The target was the bacterial phosphocarrier protein HPr: MEFNLQIQNQAGLHARPAAMFAQKASSFKSNIMIFKEGKSANAKSIISIMGLGVKKGDNLLVKIDGPDAAAAGEALKKLVMDKFGEE

The starting nanobody, numbered sequentially rather than by an antibody scheme, was: EVQLVESGGGLVKPGGSLRLSCAASGFTLSTHDMFWFRQAPGKEREFVSAIDPSGETLYADSVKGRFTISRDNAKNSLYLQMNSLRAEDTAVYYCVTLEITPDRIIDYWGQGTLVTVSS

Here is the predicted structure of the unmutated complex.
């Protein structure tokens, strides 16, 4: 399963938003990888996510493989759409 | 209570070195993702470096090869060795961690230590 996400929150995927993404991703059994401009990250690792340098407006490709991939995808889409609780 | 106390900042000439320390209390440093951030005057906070519980490290491109993050588990302390300092490294440096619970994520920041790189 794969889909694109556009990051809309002001901070991008830094410290707190990265931790929220990783925490949500870690609640699923599936393997979750995110990609930006030829770089990849394990979505369950805060440091890996931060290493992508994701900023507001960036697009990510998300690839999910595992038994709960559909649920994981919906949860991650919702988290990004809610801007990680930021305004 | 989680506390992070930075020290080791000061005035140094370009090309010089400083070692920053962060003493942690209220939690076990080695089981948490630990970060250094910095904020230059008039700029937003900027990621500098991180280390995770497994010992994996990450550096901002602007500091890679010049800065080294490390920790001492016996002293519950985090370090940043800063070499080949440049004027653009002038900033307040913060030690940061996150507490992750099922309900929320809380970020803890130290008070910061000032590093000034000037001729």
């Amino acid at each position: 399963m794969e889909f694109n996400l556009q990051i809309q929150n002001q901070a991008g995927l830094h410290a707190r938003p990265a931790a929220m993404f990783a925490q949500k991703a870690s609640s699923f059994k599936s393997n979750i990888m995110i990609f930006k401009e030829g770089k990849s990250a394990n979505a369950k690792s805060i440091i890996s996510i931060m290493g992508l340098g994701v900023k507001k407006g960036d697009n990510l490709l998300v690839k999910i493989d595992g038994p709960d991939a559909a649920a994981a995808g919906e949860a991650l889409k919702k988290l990004v759409m809610d801007k990680f609780g930021e305004e | 209570e989680v506390q992070l106390v930075e020290s080791g900042g000061g005035l140094v000439k370009p090309g010089g070195s400083l070692r920053l320390s962060c003493a942690a209390s209220g939690f076990t440093l080695s089981t948490h993702d630990m970060f250094w951030f910095r904020q230059a005057p008039g700029k937003e906070r900027e990621f500098v470096s991180a280390i995770d519980p497994s010992g994996e490290t990450l550096y901002a491109d602007s500091v890679k090869g010049r800065f080294t993050i490390s920790r001492d588990n016996a002293k519950n302390s985090l370090y940043l060795q800063m070499n080949s300092l440049r004027a653009e490294d002038t900033a307040v440096y913060y030690c940061v961690t996150l507490e992750i619970t099922p309900d929320r994520i809380i970020d803890y920041w130290g008070q910061g230590t000032l590093v000034t790189v000037s001729s």

All structures and outcomes reported here were computed by a model, and none was measured experimentally.

## Mutant 1: L98G

The change L98G was made in the binder's CDR3, and the predicted outcome for binding was a decline. L98 had only grazed target A15 and A19, yet with glycine the binder could not be placed on the target with confidence. Losing the side chain may have loosened the loop or removed useful nonpolar bulk. The starting sequence remained the working design.

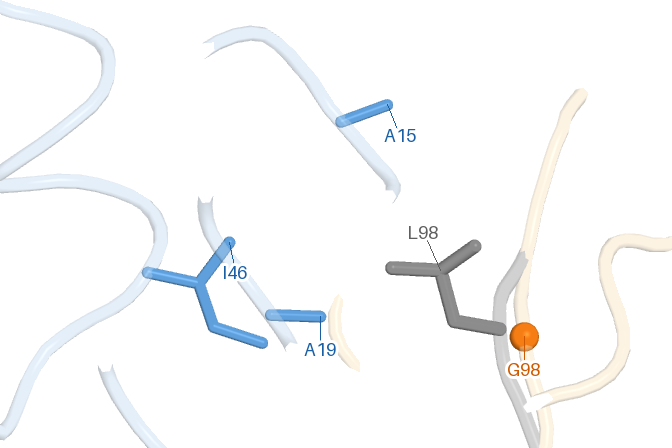
L98G is shown laid onto the earlier design's pose, with the old side chain in gray, the new residue in orange and target A15, A19 and I46 in blue. In every panel, a dashed line is a polar contact in that particular model; some don't hold up in repeat predictions, and the text doesn't count them.

## Mutant 2: L58M

When L58M was introduced in CDR2, the computed verdict for binding was impairment. The leucine had rested against target M50 and G51, whereas the methionine mutant had no reliable bound arrangement. A longer, more flexible side chain may have fitted poorly beside this target helix, and leucine was retained.

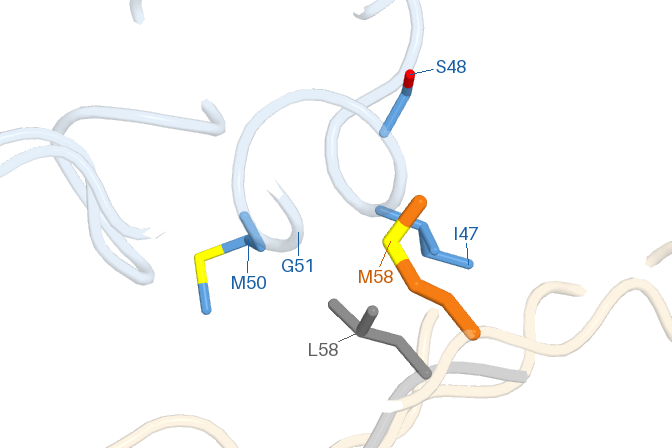
L58M is shown with target I47, S48, M50 and G51.

## Mutant 3: F35Q

With F35Q included in CDR1, the binder was predicted to underperform the working design. F35 had lain against target M50, and the mutant's position on the target was uncertain. A polar amide was probably a poor substitute for an aromatic ring next to methionine. The change was dropped.

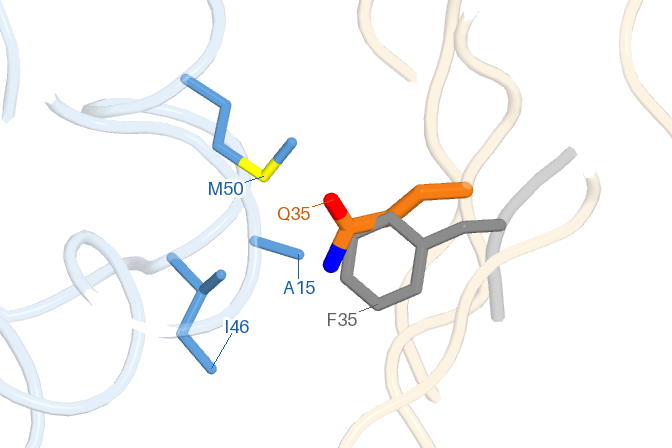
F35Q is shown with target A15, I46 and M50.

## Mutant 4: L58F

In terms of predicted binding, L58F in CDR2 was a step backward from the working design. Leucine's contacts with target M50 and G51 gave way to a complex too uncertain to interpret. Since methionine had also fared worse, nonpolar character alone seemed insufficient here, and room may have been limited. Leucine again stayed.

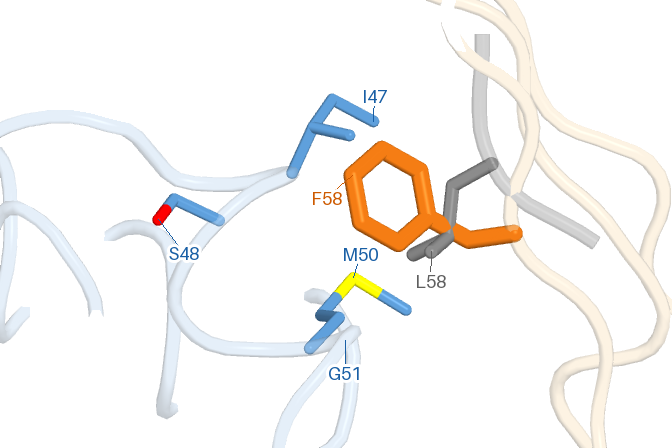
L58F is shown beside target I47, S48, M50 and G51.

## Mutant 5: I105D

The change I105D was made in CDR3, and modelled binding stayed about the same. I105 had formed a backbone hydrogen bond to target R16 and had leaned on A19, M20 and Q23. Aspartate instead formed a salt bridge with R16 and kept the M20 contact. Binder I100 also gained contacts with target A19 and M20 and a backbone hydrogen bond to Q23. These gains plausibly offset the losses, and the change was not carried forward.

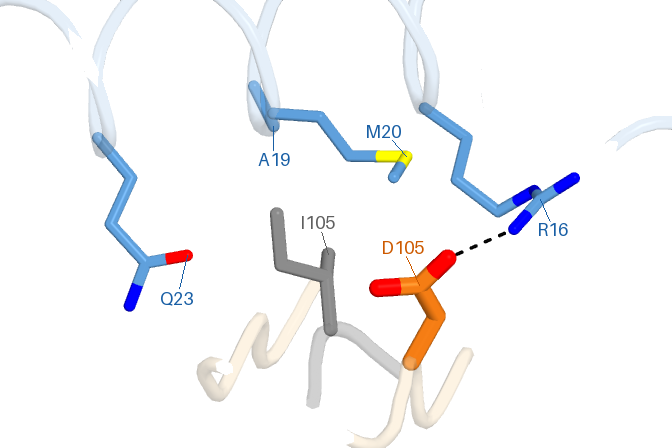
I105D is shown with target R16, A19, M20 and Q23.

## Mutant 6: D52G

When D52G was introduced in CDR2, the predicted verdict for binding was improvement. D52 had pressed against target I47. Glycine hardly reached that residue, and binder D33 came into contact with it. Holding a carboxylate against a hydrocarbon side chain costs favorable interactions with water, so the gain may have come from relieving that cost or from making room for I47. This mutant became the working design.

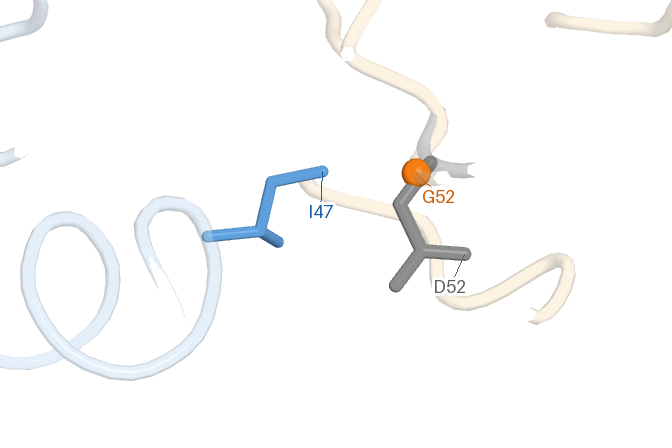
D52G is shown beside target I47.

## Mutant 7: E99M

With E99M included in CDR3, predicted binding tracked the working design closely. Neither glutamate nor methionine made a lasting contact with the target, which probably explained why removing the charge mattered little. E99 was retained.

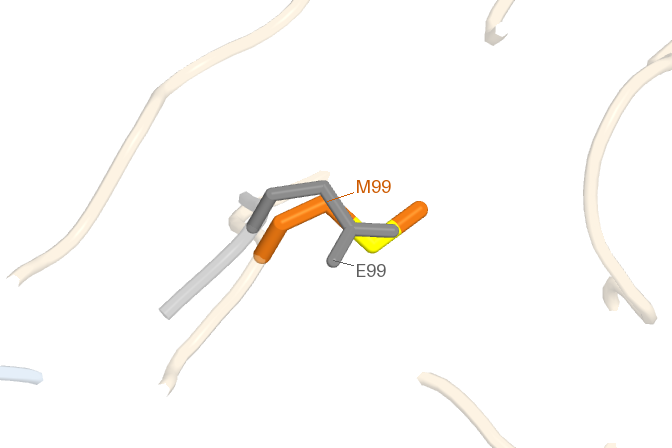
E99M is shown with no target residue close enough to be drawn.

## Mutant 8: L98Y

In terms of computed binding, L98Y in CDR3 was neither a gain nor a loss. Leucine had lightly brushed target A15 and A19, while tyrosine sat more fully against A15 and R16. Together with the glycine result, this suggested that the position benefited from a substantial side chain but gained nothing more from a ring. The working design kept leucine.

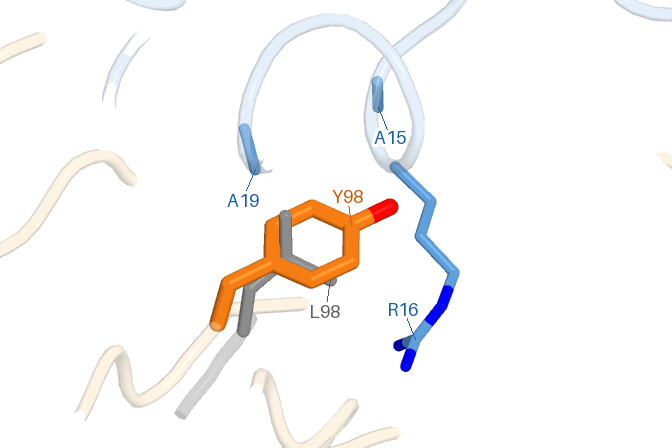
L98Y is shown with target A15, R16 and A19.

## Mutant 9: F35P

The change F35P was made in CDR1, and the predicted outcome was a decline in binding. In the working design, F35 met target A15 and M50, but proline kept only M50. Elsewhere, binder F37 gained contact with target M50, binder F47 reached target G51, and binder D61 formed a salt bridge with target K39. Binder D33, L58 and I100 lost their respective contacts with target I46, M50 and Q23. Proline may have shifted the interface by removing the aromatic ring and constraining the backbone, and it was not kept.

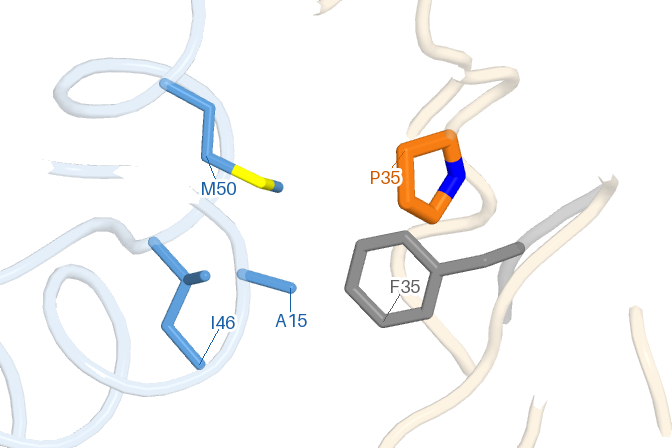
F35P is shown beside target A15, I46 and M50.

## Mutant 10: I51V

When I51V was introduced in CDR2, the modelled verdict for binding was essentially no change. Isoleucine had only skimmed target I47, and the shorter valine had no persistent target contact. That marginal contact apparently contributed little, and the working design stood.

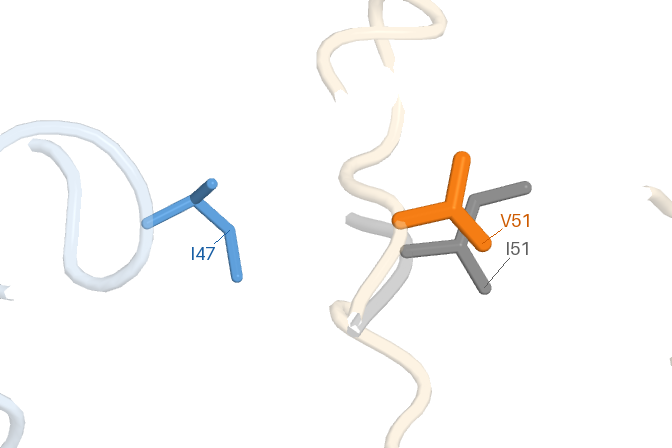
I51V is shown with target I47.

## Mutant 11: L58A

With L58A included in CDR2, the binder was predicted to outbind the working design. Leucine had contacted target M50 and G51, whereas alanine lay against I47. Binder F35 gained target I46, and binder F37 gained target H14 and M50. In exchange, binder D33 lost target I46, binder I100 lost its packing with target Q23, and binder I105 lost its backbone hydrogen bond to target R16.

Given the earlier declines with methionine and phenylalanine, a small side chain here may have let the binder's aromatic residues settle more favorably on the target. The working design now carried D52G/L58A.

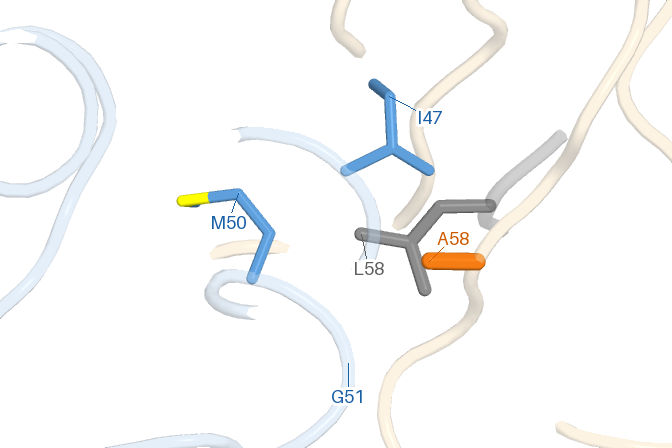
L58A is shown with target I47, M50 and G51.

## Mutant 12: F35L

In terms of predicted binding, F35L in CDR1 was a step backward. Phenylalanine had spanned target A15, I46 and M50, but leucine reached only M50, although binder L98 picked up a contact with I46. Glutamine, proline and leucine had all fallen short, suggesting that this site needed the breadth of the aromatic ring as well as its nonpolar character. F35 was retained.

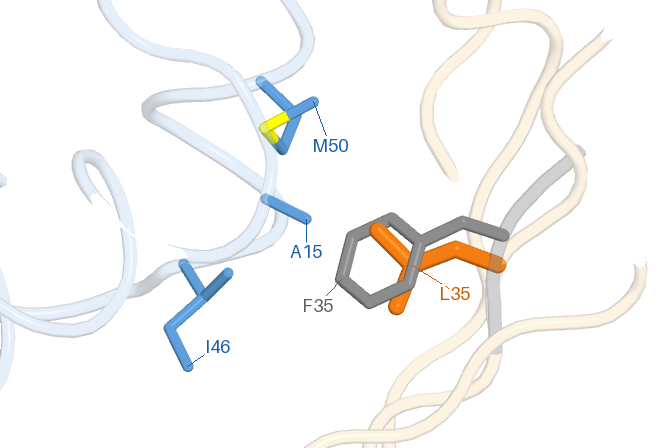
F35L is shown with target A15, I46 and M50.

## Mutant 13: D33Y

The change D33Y was made in CDR1, and the predicted outcome for binding was a large improvement. Aspartate had contacted target I47, while tyrosine covered both I46 and I47. Binder F37 lost its contact with target M50. The gain probably arose because a broad aromatic face suited the adjacent isoleucines much better than a short, charged side chain did. The working design became D33Y/D52G/L58A.

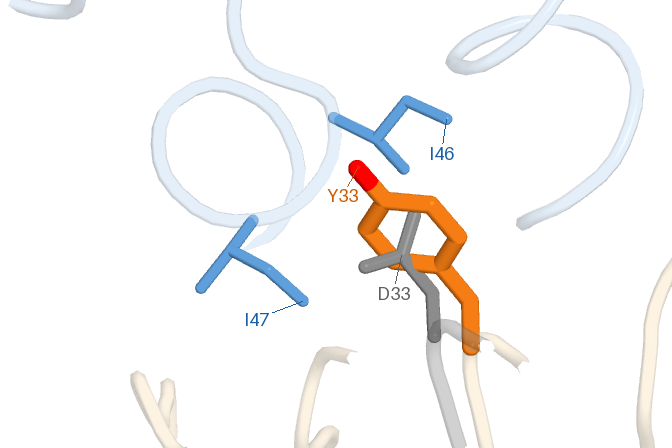
D33Y is shown beside target I46 and I47.

## Mutant 14: G52K

When G52K was introduced in CDR2, the computed verdict for binding was severe impairment. Lysine lay against target I47, which glycine had scarcely reached, and binder F37 regained target M50. However, binder E56 lost contact with I47, and binder E44 lost a hydrogen bond to target Q10. A like-charge approach between binder K64 and target K39 also disappeared, without rescuing the mutant. As with aspartate, charge or bulk beside I47 appeared to be costly, and glycine stayed.

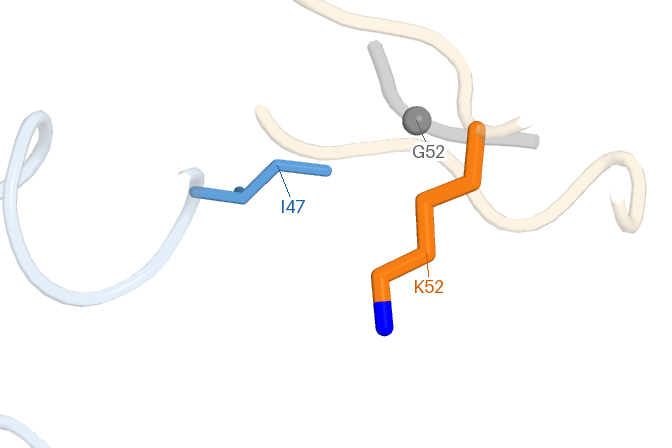
G52K is shown with target I47.

## Mutant 15: Y33A

With Y33A included in CDR1, the binder was expected to underperform the working design. Tyrosine's coverage of target I46 and I47 shrank to a faint contact with I47, and the hydrogen bond from binder E44 to target Q10 was lost. Because alanine is also uncharged, the result suggested that the tyrosine side chain contributed something beyond removing aspartate's charge. Y33 was kept.

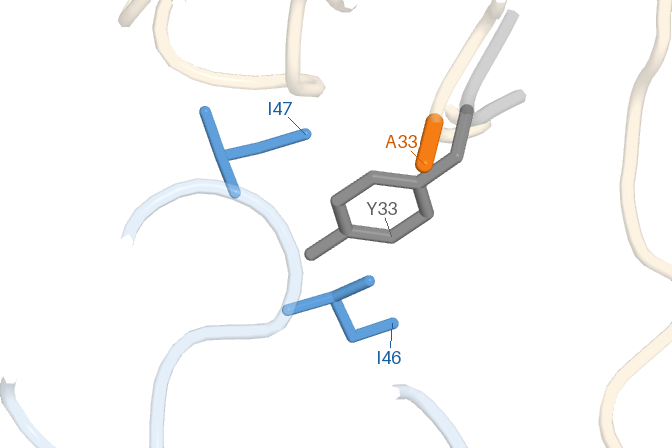
Y33A is shown with target I46 and I47.

## Mutant 16: T101Q

In terms of modelled binding, T101Q in CDR3 was neither a gain nor a loss relative to the working design. Both residues made a backbone hydrogen bond to target Q23, so the identity of the side chain probably mattered little. The change was not adopted.

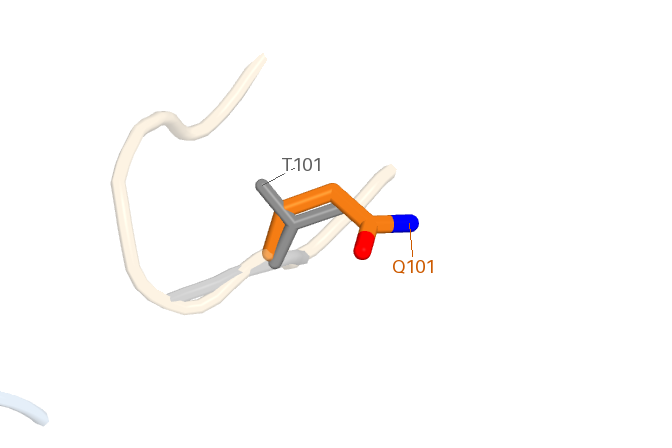
T101Q is shown without target residues, none being close enough to be drawn.

## Mutant 17: I100V

The change I100V was made in CDR3, and predicted binding declined. Isoleucine had made glancing contacts with target A19, Q23 and I46, of which valine preserved only the one with Q23. The extra carbon may have helped fill a gap between the target helices, although such light contacts did not fully explain the result. I100 was retained.

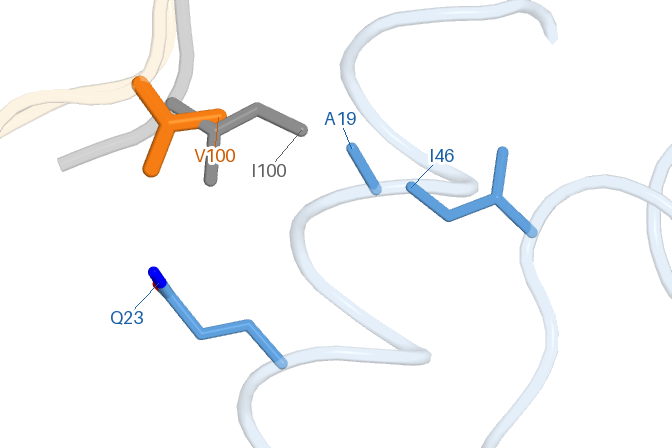
I100V is shown with target A19, Q23 and I46.

## Mutant 18: A50M

When A50M was introduced in CDR2, the predicted verdict for binding was severe impairment. Alanine had just brushed target I47, and with methionine no dependable placement of the binder emerged. Crowding by the longer side chain was a plausible cause, though there were no reliable contacts to confirm it. Alanine stayed.

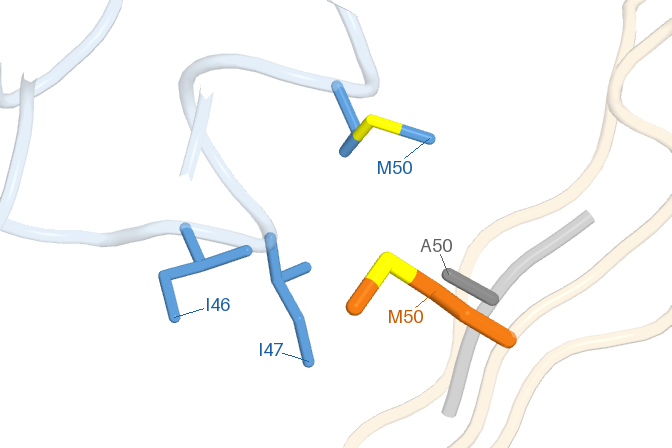
A50M is shown with target I46, I47 and M50.

## Final design

The best design overall carried D33Y/D52G/L58A: EVQLVESGGGLVKPGGSLRLSCAASGFTLSTHYMFWFRQAPGKEREFVSAIGPSGETAYADSVKGRFTISRDNAKNSLYLQMNSLRAEDTAVYYCVTLEITPDRIIDYWGQGTLVTVSS

It was predicted to bind far better than the starting nanobody, and its interface was modelled with confidence.

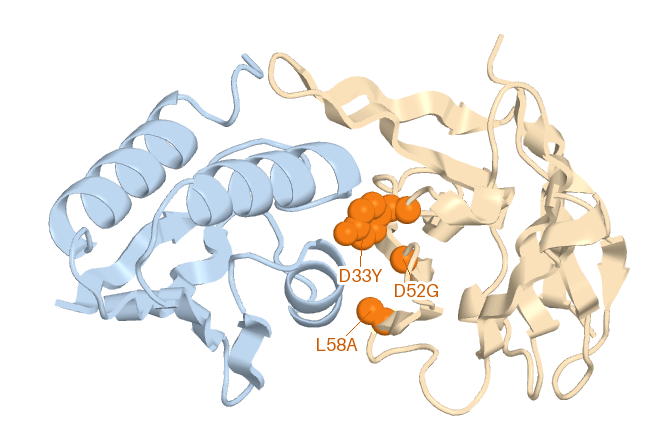
The whole final complex is shown with the target in pale blue, the binder in pale orange and the side chains that differ from the start as orange spheres.

## What the predictions favored

The predictions favored aromatic side chains over the nonpolar surface formed by target A15, I46, I47 and M50. Binder Y33 covered target I46 and I47, and binder F35 bridged target A15, I46 and M50. Each outperformed every alternative tried at its position. In the binder framework, F37 met target H14 and A15 and F47 met target M50, although neither was varied.

Beside target I47, the predictions favored small CDR2 residues: A50, G52 and A58. Larger side chains fared worse at each position, including those of either charge at 52, even though they made fuller contact with I47.

Along the target helix running from A15 to Q23, the predictions favored a substantial side chain at binder position 98, either leucine or tyrosine, and isoleucine over valine at 100. Binder I105 lay along target R16, A19, M20 and Q23, but an aspartate paired with R16 had served about equally in the starting design. Binder positions 51, 99 and 101 tolerated the changes tried. The final model also placed binder E44, E56, D61 and D107 against target Q10, I47, K39 and R16, respectively, but these contacts were not tested directly.

Overall, the predictions favored aromatic rings at binder positions 33 and 35, with small neighbors leaving room for target I47. They argued against bulk at 50 and 58, charged side chains at 52, aspartate at 33, and trimming the side chains at 98 or 100.